Tuning a minibinder against a putative NrdI-like protein

The starting design is a 71-residue minibinder that lays its third helix across a putative NrdI-like protein from the Terrabacteria group, with support from its second helix and the loop between them. All structures and outcomes here are computed rather than measured, so read every effect on binding as a prediction.

Target: MKIVYASRQGKTKELVQALGFDQTLQIESGQEVVNEPFVLFTYSDKVGETPDLVSQFLERNHQNLQAVVATGSLERHRETFCFGGQKVALKYGVPLLATINGRGSKTDEAKILEALAQLG

Starting design: DREFVRRLRERFLEVIRDPENAARFRRRFEELYRQYAAEAPGLSDRAVKAVALDQAMFQLVQEIMLELRRQ

Predicted complex (target, then binder):
Amino acid sequence: MKIVYASRQGKTKELVQALGFDQTLQIESGQEVVNEPFVLFTYSDKVGETPDLVSQFLERNHQNLQAVVATGSLERHRETFCFGGQKVALKYGVPLLATINGRGSKTDEAKILEALAQLG
Amino acid sequence: DREFVRRLRERFLEVIRDPENAARFRRRFEELYRQYAAEAPGLSDRAVKAVALDQAMFQLVQEIMLELRRQ
Repeated sequence: MKIVYASRQGKTKELVQALGFDQTLQIESGQEVVNEPFVLFTYSDKVGETPDLVSQFLERNHQNLQAVVATGSLERHRETFCFGGQKVALKYGVPLLATINGRGSKTDEAKILEALAQLG
Repeated sequence: DREFVRRLRERFLEVIRDPENAARFRRRFEELYRQYAAEAPGLSDRAVKAVALDQAMFQLVQEIMLELRRQ
């Protein structure tokens, strides 16, 4: 499964790296093209917003989006925790596999890997 | 679009009226509460409950939305 991710402070990148996938792509411009099924990992920007780069990327790539993993901060943004990724899942009608606080835990990693295996 | 929202509302009310679904929702809330309390010990109990409730509700609504999109 291809993993596409956005990361601002490196925490989402650390989570993706810990999962050990061979095929990852970091969104850097929003102009990237992915012609295969992928799962999106995204943080929330501002007050619970989907990052602009992610929204731009999905305008041209959403047809291959299979699921979302959302990251957020309970300490900094509890009222809008993981809203950025939640909005993506709602907009494109795909499963939200997990809502992750910060960089996540080993338990979070195991749950994500299990959920990804069930996508087939 | 207005039809999808109407179907979502009707299905949601049907789901929450079933005692088995209510019990499953409560278990999901309690699981999220325990998780968030452990992950963010600096948050008040009220704040942790609010986040856990919001997340449990989101999961329920999304499950229903995905069900309806498959029909």

At one end of the interface, binder Y36, A40, L43, A47 and V51 gather around target L74, R78 and F81. In the middle, binder Q55 hydrogen-bonds to target Q86 and the F81 backbone. Farther along, binder F58, Q62, M65, L66 and R69 follow the target from Q86 to L96.

Every substitution is in the binder. Each mutant is built on and compared with the baseline, the best design so far.

Q: What does Q59Y do in helix 3?

A: Q59Y comes out behind in the prediction. The glutamine has no steady partner, whereas tyrosine rests against target L96 and hydrogen-bonds to target T99, including its backbone. These added contacts do not explain the setback, and the starting design remains the baseline.

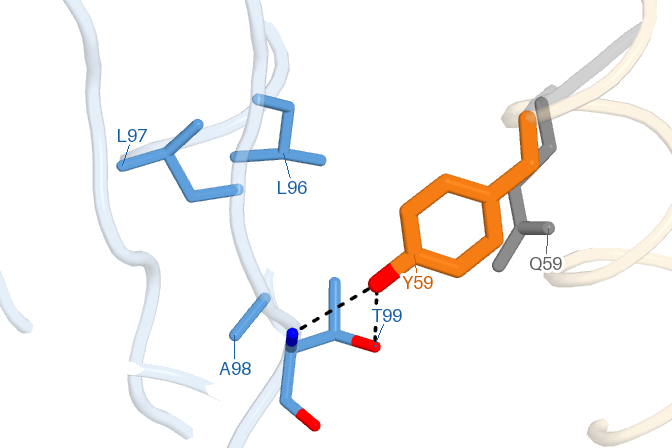
Q59Y, with the old side chain in gray, the new one in orange and target L96, L97, A98 and T99 in blue. Throughout, dashed lines are the polar contacts of just the one model drawn; a bond that most other predictions lack is treated as absent in the text.

Q: How does L8I+Q62N fare?

A: Predicted binding is stronger, and L8I+Q62N becomes the baseline. In helix 1, I8 reaches target L90, which leucine did not steadily touch. In helix 3, the shorter N62 keeps the hydrogen bonds to the backbone of target V94 and L96 and also meets L90. Binder F4 and V5 join the interface, while binder F58 and M65 lose contacts. Closer engagement of helix 1 may help, but neither substitution can be credited alone.

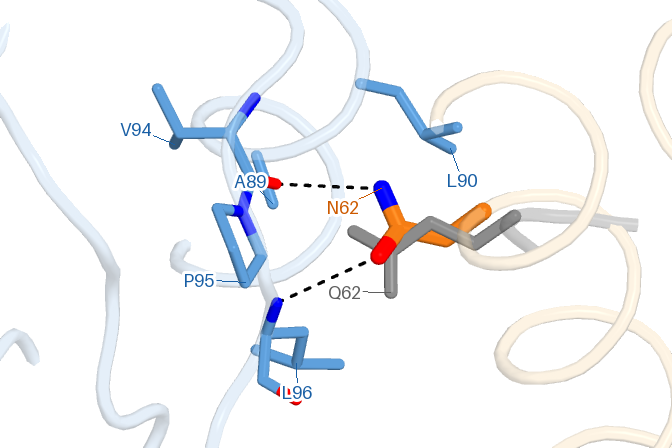
Q62N beside target L90, V94, P95 and L96.

Q: What happens with A40N+V51K?

A: This mutant is a far poorer predicted binder and is dropped. In the baseline, loop residue A40 touches target L74, and V51 in helix 3 nestles among target L74, R78 and F81. The mutant cannot be placed reliably, so its contacts are unknown. Polar groups may suit this largely greasy patch badly, especially a lysine near an arginine.

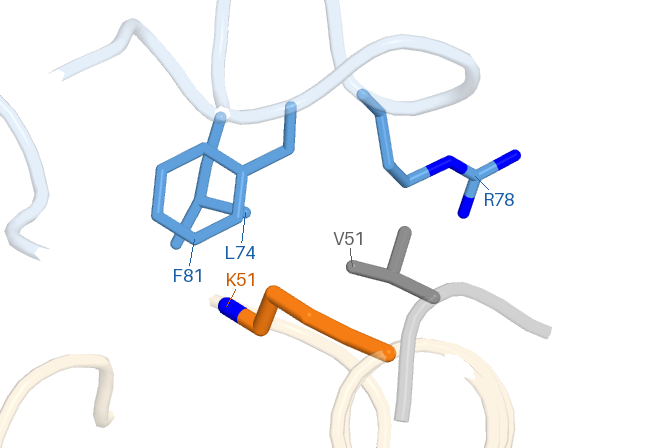
V51K with target L74, R78 and F81.

Q: What about D1Y, at the binder's N-terminus?

A: Predicted affinity is much lower with D1Y. Both side chains touch target T80 and F83, but tyrosine gives up the salt bridge to target K87. That attraction probably outweighs any repulsion between the aspartate and nearby target E49, and D1 stays.

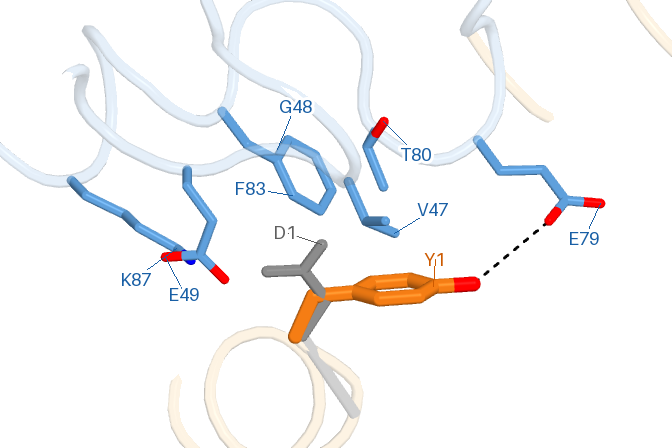
D1Y near target E49, T80, F83 and K87.

Q: How does A40N+Q55A compare?

A: It falls far behind in the prediction, with no dependable bound arrangement. Alanine cannot make the hydrogen bonds that Q55 offers to target Q86 and the F81 backbone. However, A40N, next to target L74, appears in both mutants that lack a reliable placement, so it could also be responsible.

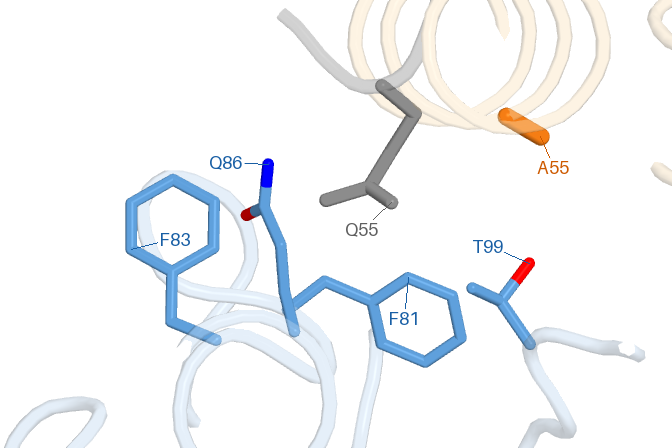
Q55A with target F81, F83, Q86 and T99.

Q: What is the effect of Y36F in helix 2?

A: Predicted binding is about the same, and the baseline keeps Y36. Phenylalanine still lies against target L74 and F81 but lacks the hydroxyl that bonds to target T99, suggesting that this bond adds little.

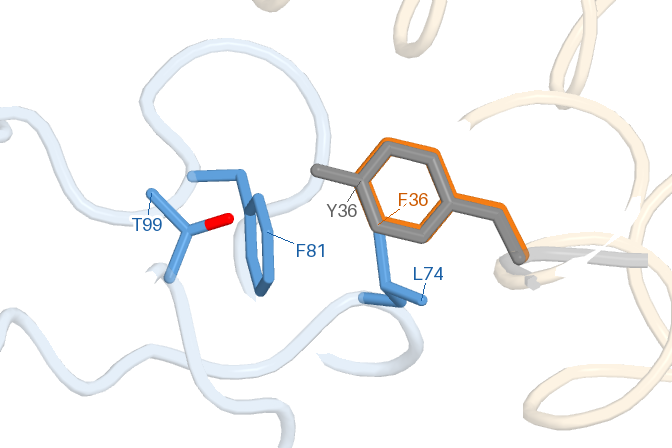
Y36F beside target L74, F81 and T99.

Q: What does L66K do near the end of helix 3?

A: L66K weakens predicted binding and is set aside. Leucine covers target G93, V94 and P95, while lysine touches only P95. A nonpolar side chain seems to suit this loop better, and new contacts from binder F4 and R69 do not make up the difference.

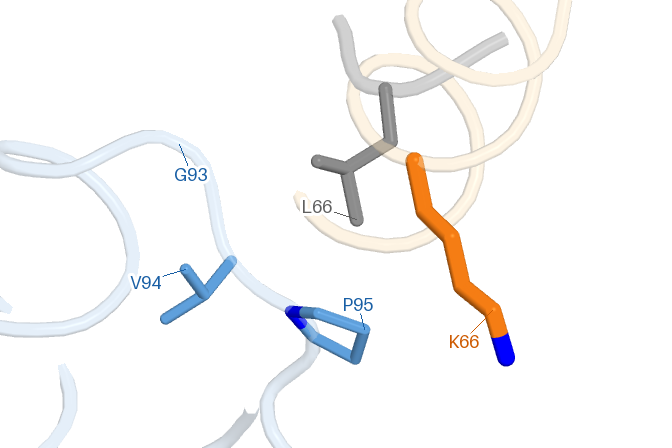
L66K alongside target G93, V94 and P95.

Q: Where does A47Q+N62W land?

A: It is roughly level in the prediction and is not adopted. In helix 3, Q47 touches target R78 just as alanine does. W62 spreads over target A89, L90, G93 and V94, keeping the backbone hydrogen bond to V94 but losing the one to L96. The broader packing may offset that loss and others at binder I8, Y36 and V51.

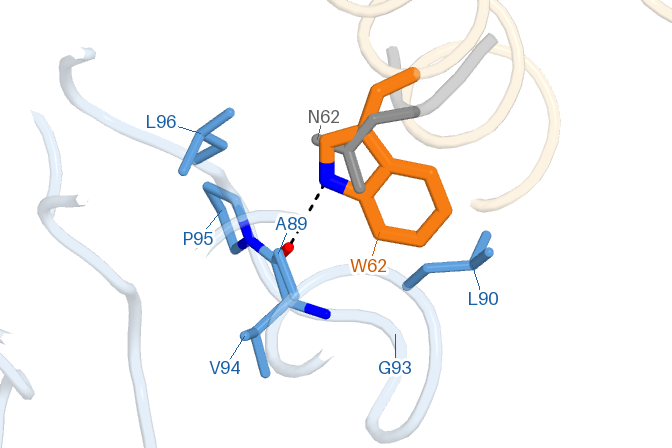
N62W among target A89, L90, G93, V94 and L96.

Q: What comes of E39L+N62I?

A: The pair gives a poorer predicted binder, so neither is kept. In helix 2, L39 removes a negative charge near target D108, touches target N101 and bonds to it through the binder backbone. I62 contacts target L90 and L96, but its side chain cannot hydrogen-bond to the target backbone. Losing those bonds is a plausible cause, though the two effects are not separated.

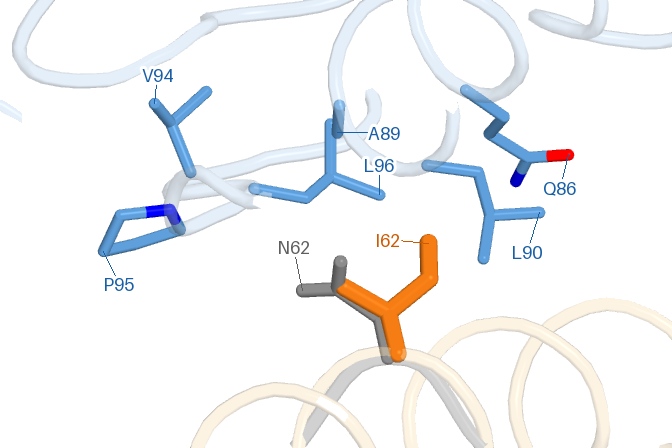
N62I near target L90, V94 and L96.

Q: How does V5A in helix 1 fare?

A: V5A leaves predicted affinity essentially unchanged, and valine stays. Alanine loses the contact with target F83, while binder F4, I8 and F58 change their packing. This valine contact appears dispensable.

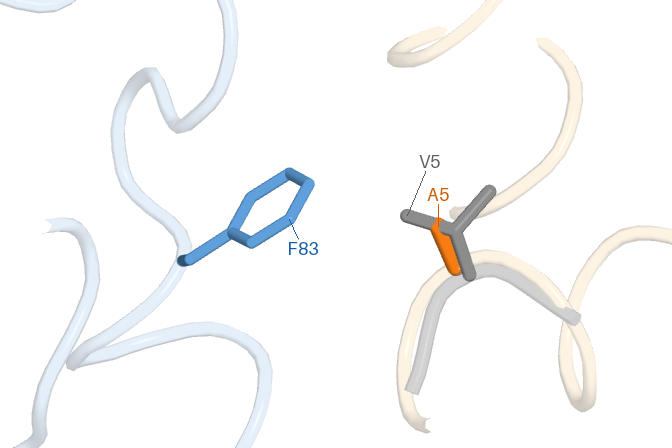
V5A with target F83.

Q: What happens with Y36L?

A: Predicted binding is weaker. Leucine retains target L74 but loses target F81 and the bond to T99, and binder A40 and V51 each lose a contact in the same patch. Since phenylalanine is tolerated, the missing aromatic ring is the likely problem.

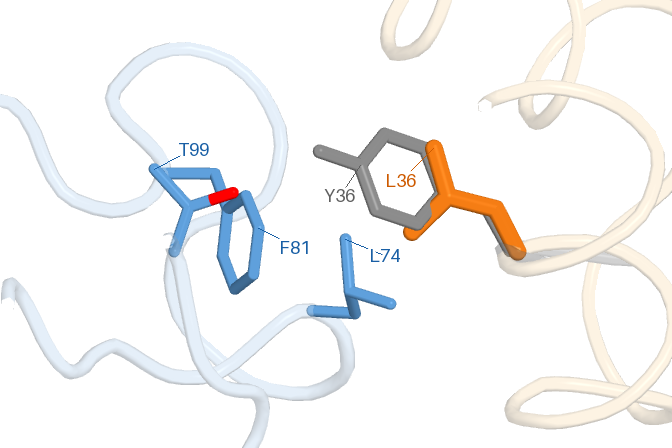
Y36L beside target L74, F81 and T99.

Q: And Y36S?

A: Y36S is a much poorer predicted binder, so tyrosine remains. The small serine only grazes target L74, and binder F4 and V5 also lose contacts, despite some gains along helix 3. A hydroxyl alone apparently cannot stand in for a ring that spans target L74 and F81.

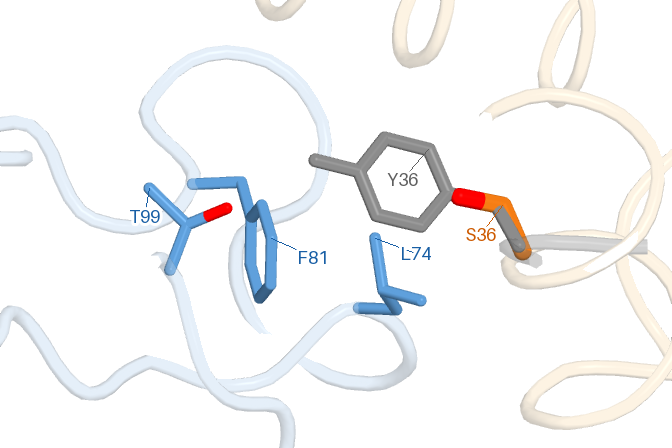
Y36S with target L74, F81 and T99.

Q: What does Q59Y do on the L8I+Q62N baseline?

A: Here Q59Y comes out ahead in the prediction and joins the baseline. Glutamine in this setting already hydrogen-bonds to target T99. Tyrosine keeps such a bond, adds one to the T99 backbone and lies along target strand residues L96, A98 and T99. Binder Q35 and Q55 gain hydrogen bonds to target D108 and T99, respectively. The same substitution lowered predicted affinity in the starting design, so its value depends on the rest of the binder, perhaps through how the ring settles on the strand.

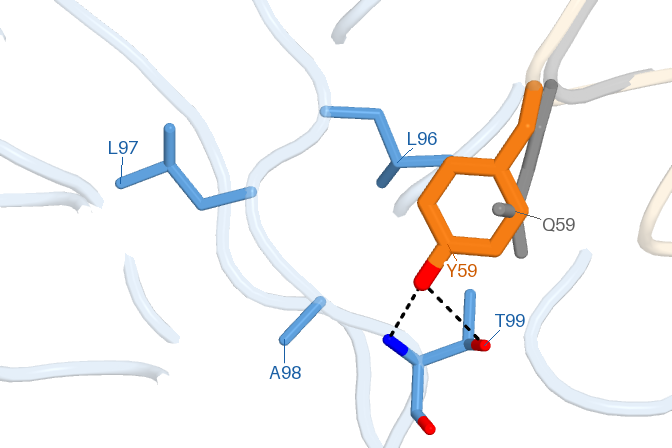
Q59Y alongside target L96, L97, A98 and T99.

Q: How does F4Y+L43F compare?

A: The prediction shows no real change, and the baseline stands. In helix 1, Y4 keeps target F83, K87 and L90 but loses Q86. In the loop, F43 adds target L74 to its contact with R78, while binder A40, V51 and Q55 each lose a contact. Gains and losses may cancel.

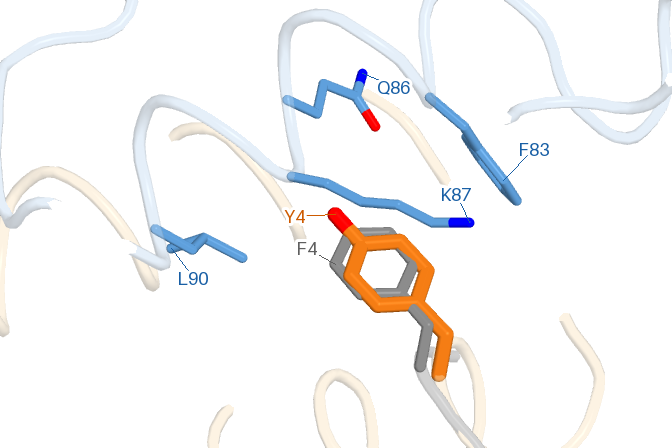
F4Y near target F83, Q86, K87 and L90.

Q: What is the effect of Y59I?

A: Y59I lowers predicted affinity and is discarded. Isoleucine merely brushes target L96, giving up tyrosine's packing along the strand and its hydrogen bonds to target T99. Binder Q35, Y36 and Q55 lose hydrogen bonds too. Hydrophobicity alone seems insufficient here.

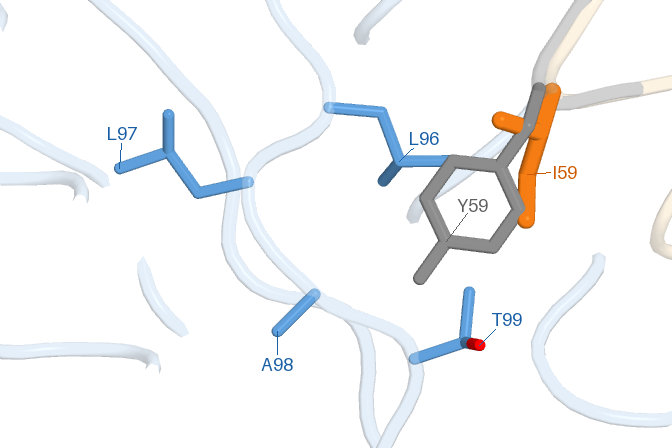
Y59I with target L96, A98 and T99.

Q: What about D1I?

A: D1I finishes behind the baseline in the prediction. Isoleucine keeps target F83 and adds target G48 and T80, but forfeits the salt bridge to K87. As with D1Y, this points to the value of the negative charge, and aspartate is retained.

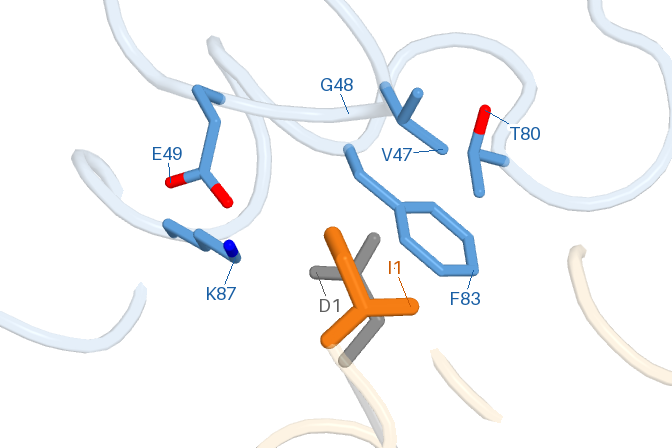
D1I near target G48, T80, F83 and K87.

Q: What does F58I do in helix 3?

A: F58I makes a better predicted binder and is carried forward. Both side chains touch target F83 and Q86, and binder Q55 loses its bond to target T99, so the contacts do not explain the gain. The smaller side chain may simply fit more easily.

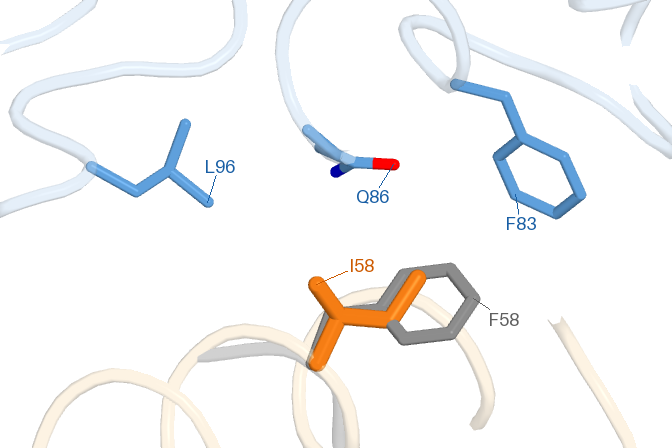
F58I beside target F83, Q86 and L96.

The best design overall is L8I+F58I+Q59Y+Q62N. Its predicted binding is far stronger than that of the starting design, and its interface is modelled with confidence.

Final design: DREFVRRIRERFLEVIRDPENAARFRRRFEELYRQYAAEAPGLSDRAVKAVALDQAMIYLVNEIMLELRRQ

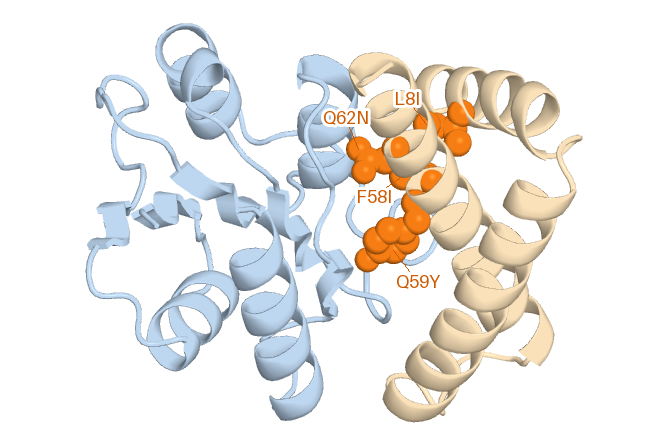
The final complex, with the target in pale blue, the binder in pale orange and side chains that differ from the start as orange spheres.

For this target, the predictions favor an aromatic ring at binder position 36 over target L74 and F81, an aspartate at position 1 facing target K87, and leucine over lysine at position 66 against the target's G93–P95 loop. They favor I8 together with N62, whose small amide bonds to the target backbone. With that pair in place, they favor tyrosine at position 59 along the target strand, and then isoleucine at 58. Binder positions 4, 5, 43 and 47 appear tolerant of the substitutions tried.

The predictions argue against small or aliphatic replacements for binder Y36, isoleucine at 59 and an uncharged residue at 1. Keeping binder A40, V51, Q55 and a hydrogen-bonding side chain at 62 is also prudent, although that evidence comes only from paired substitutions.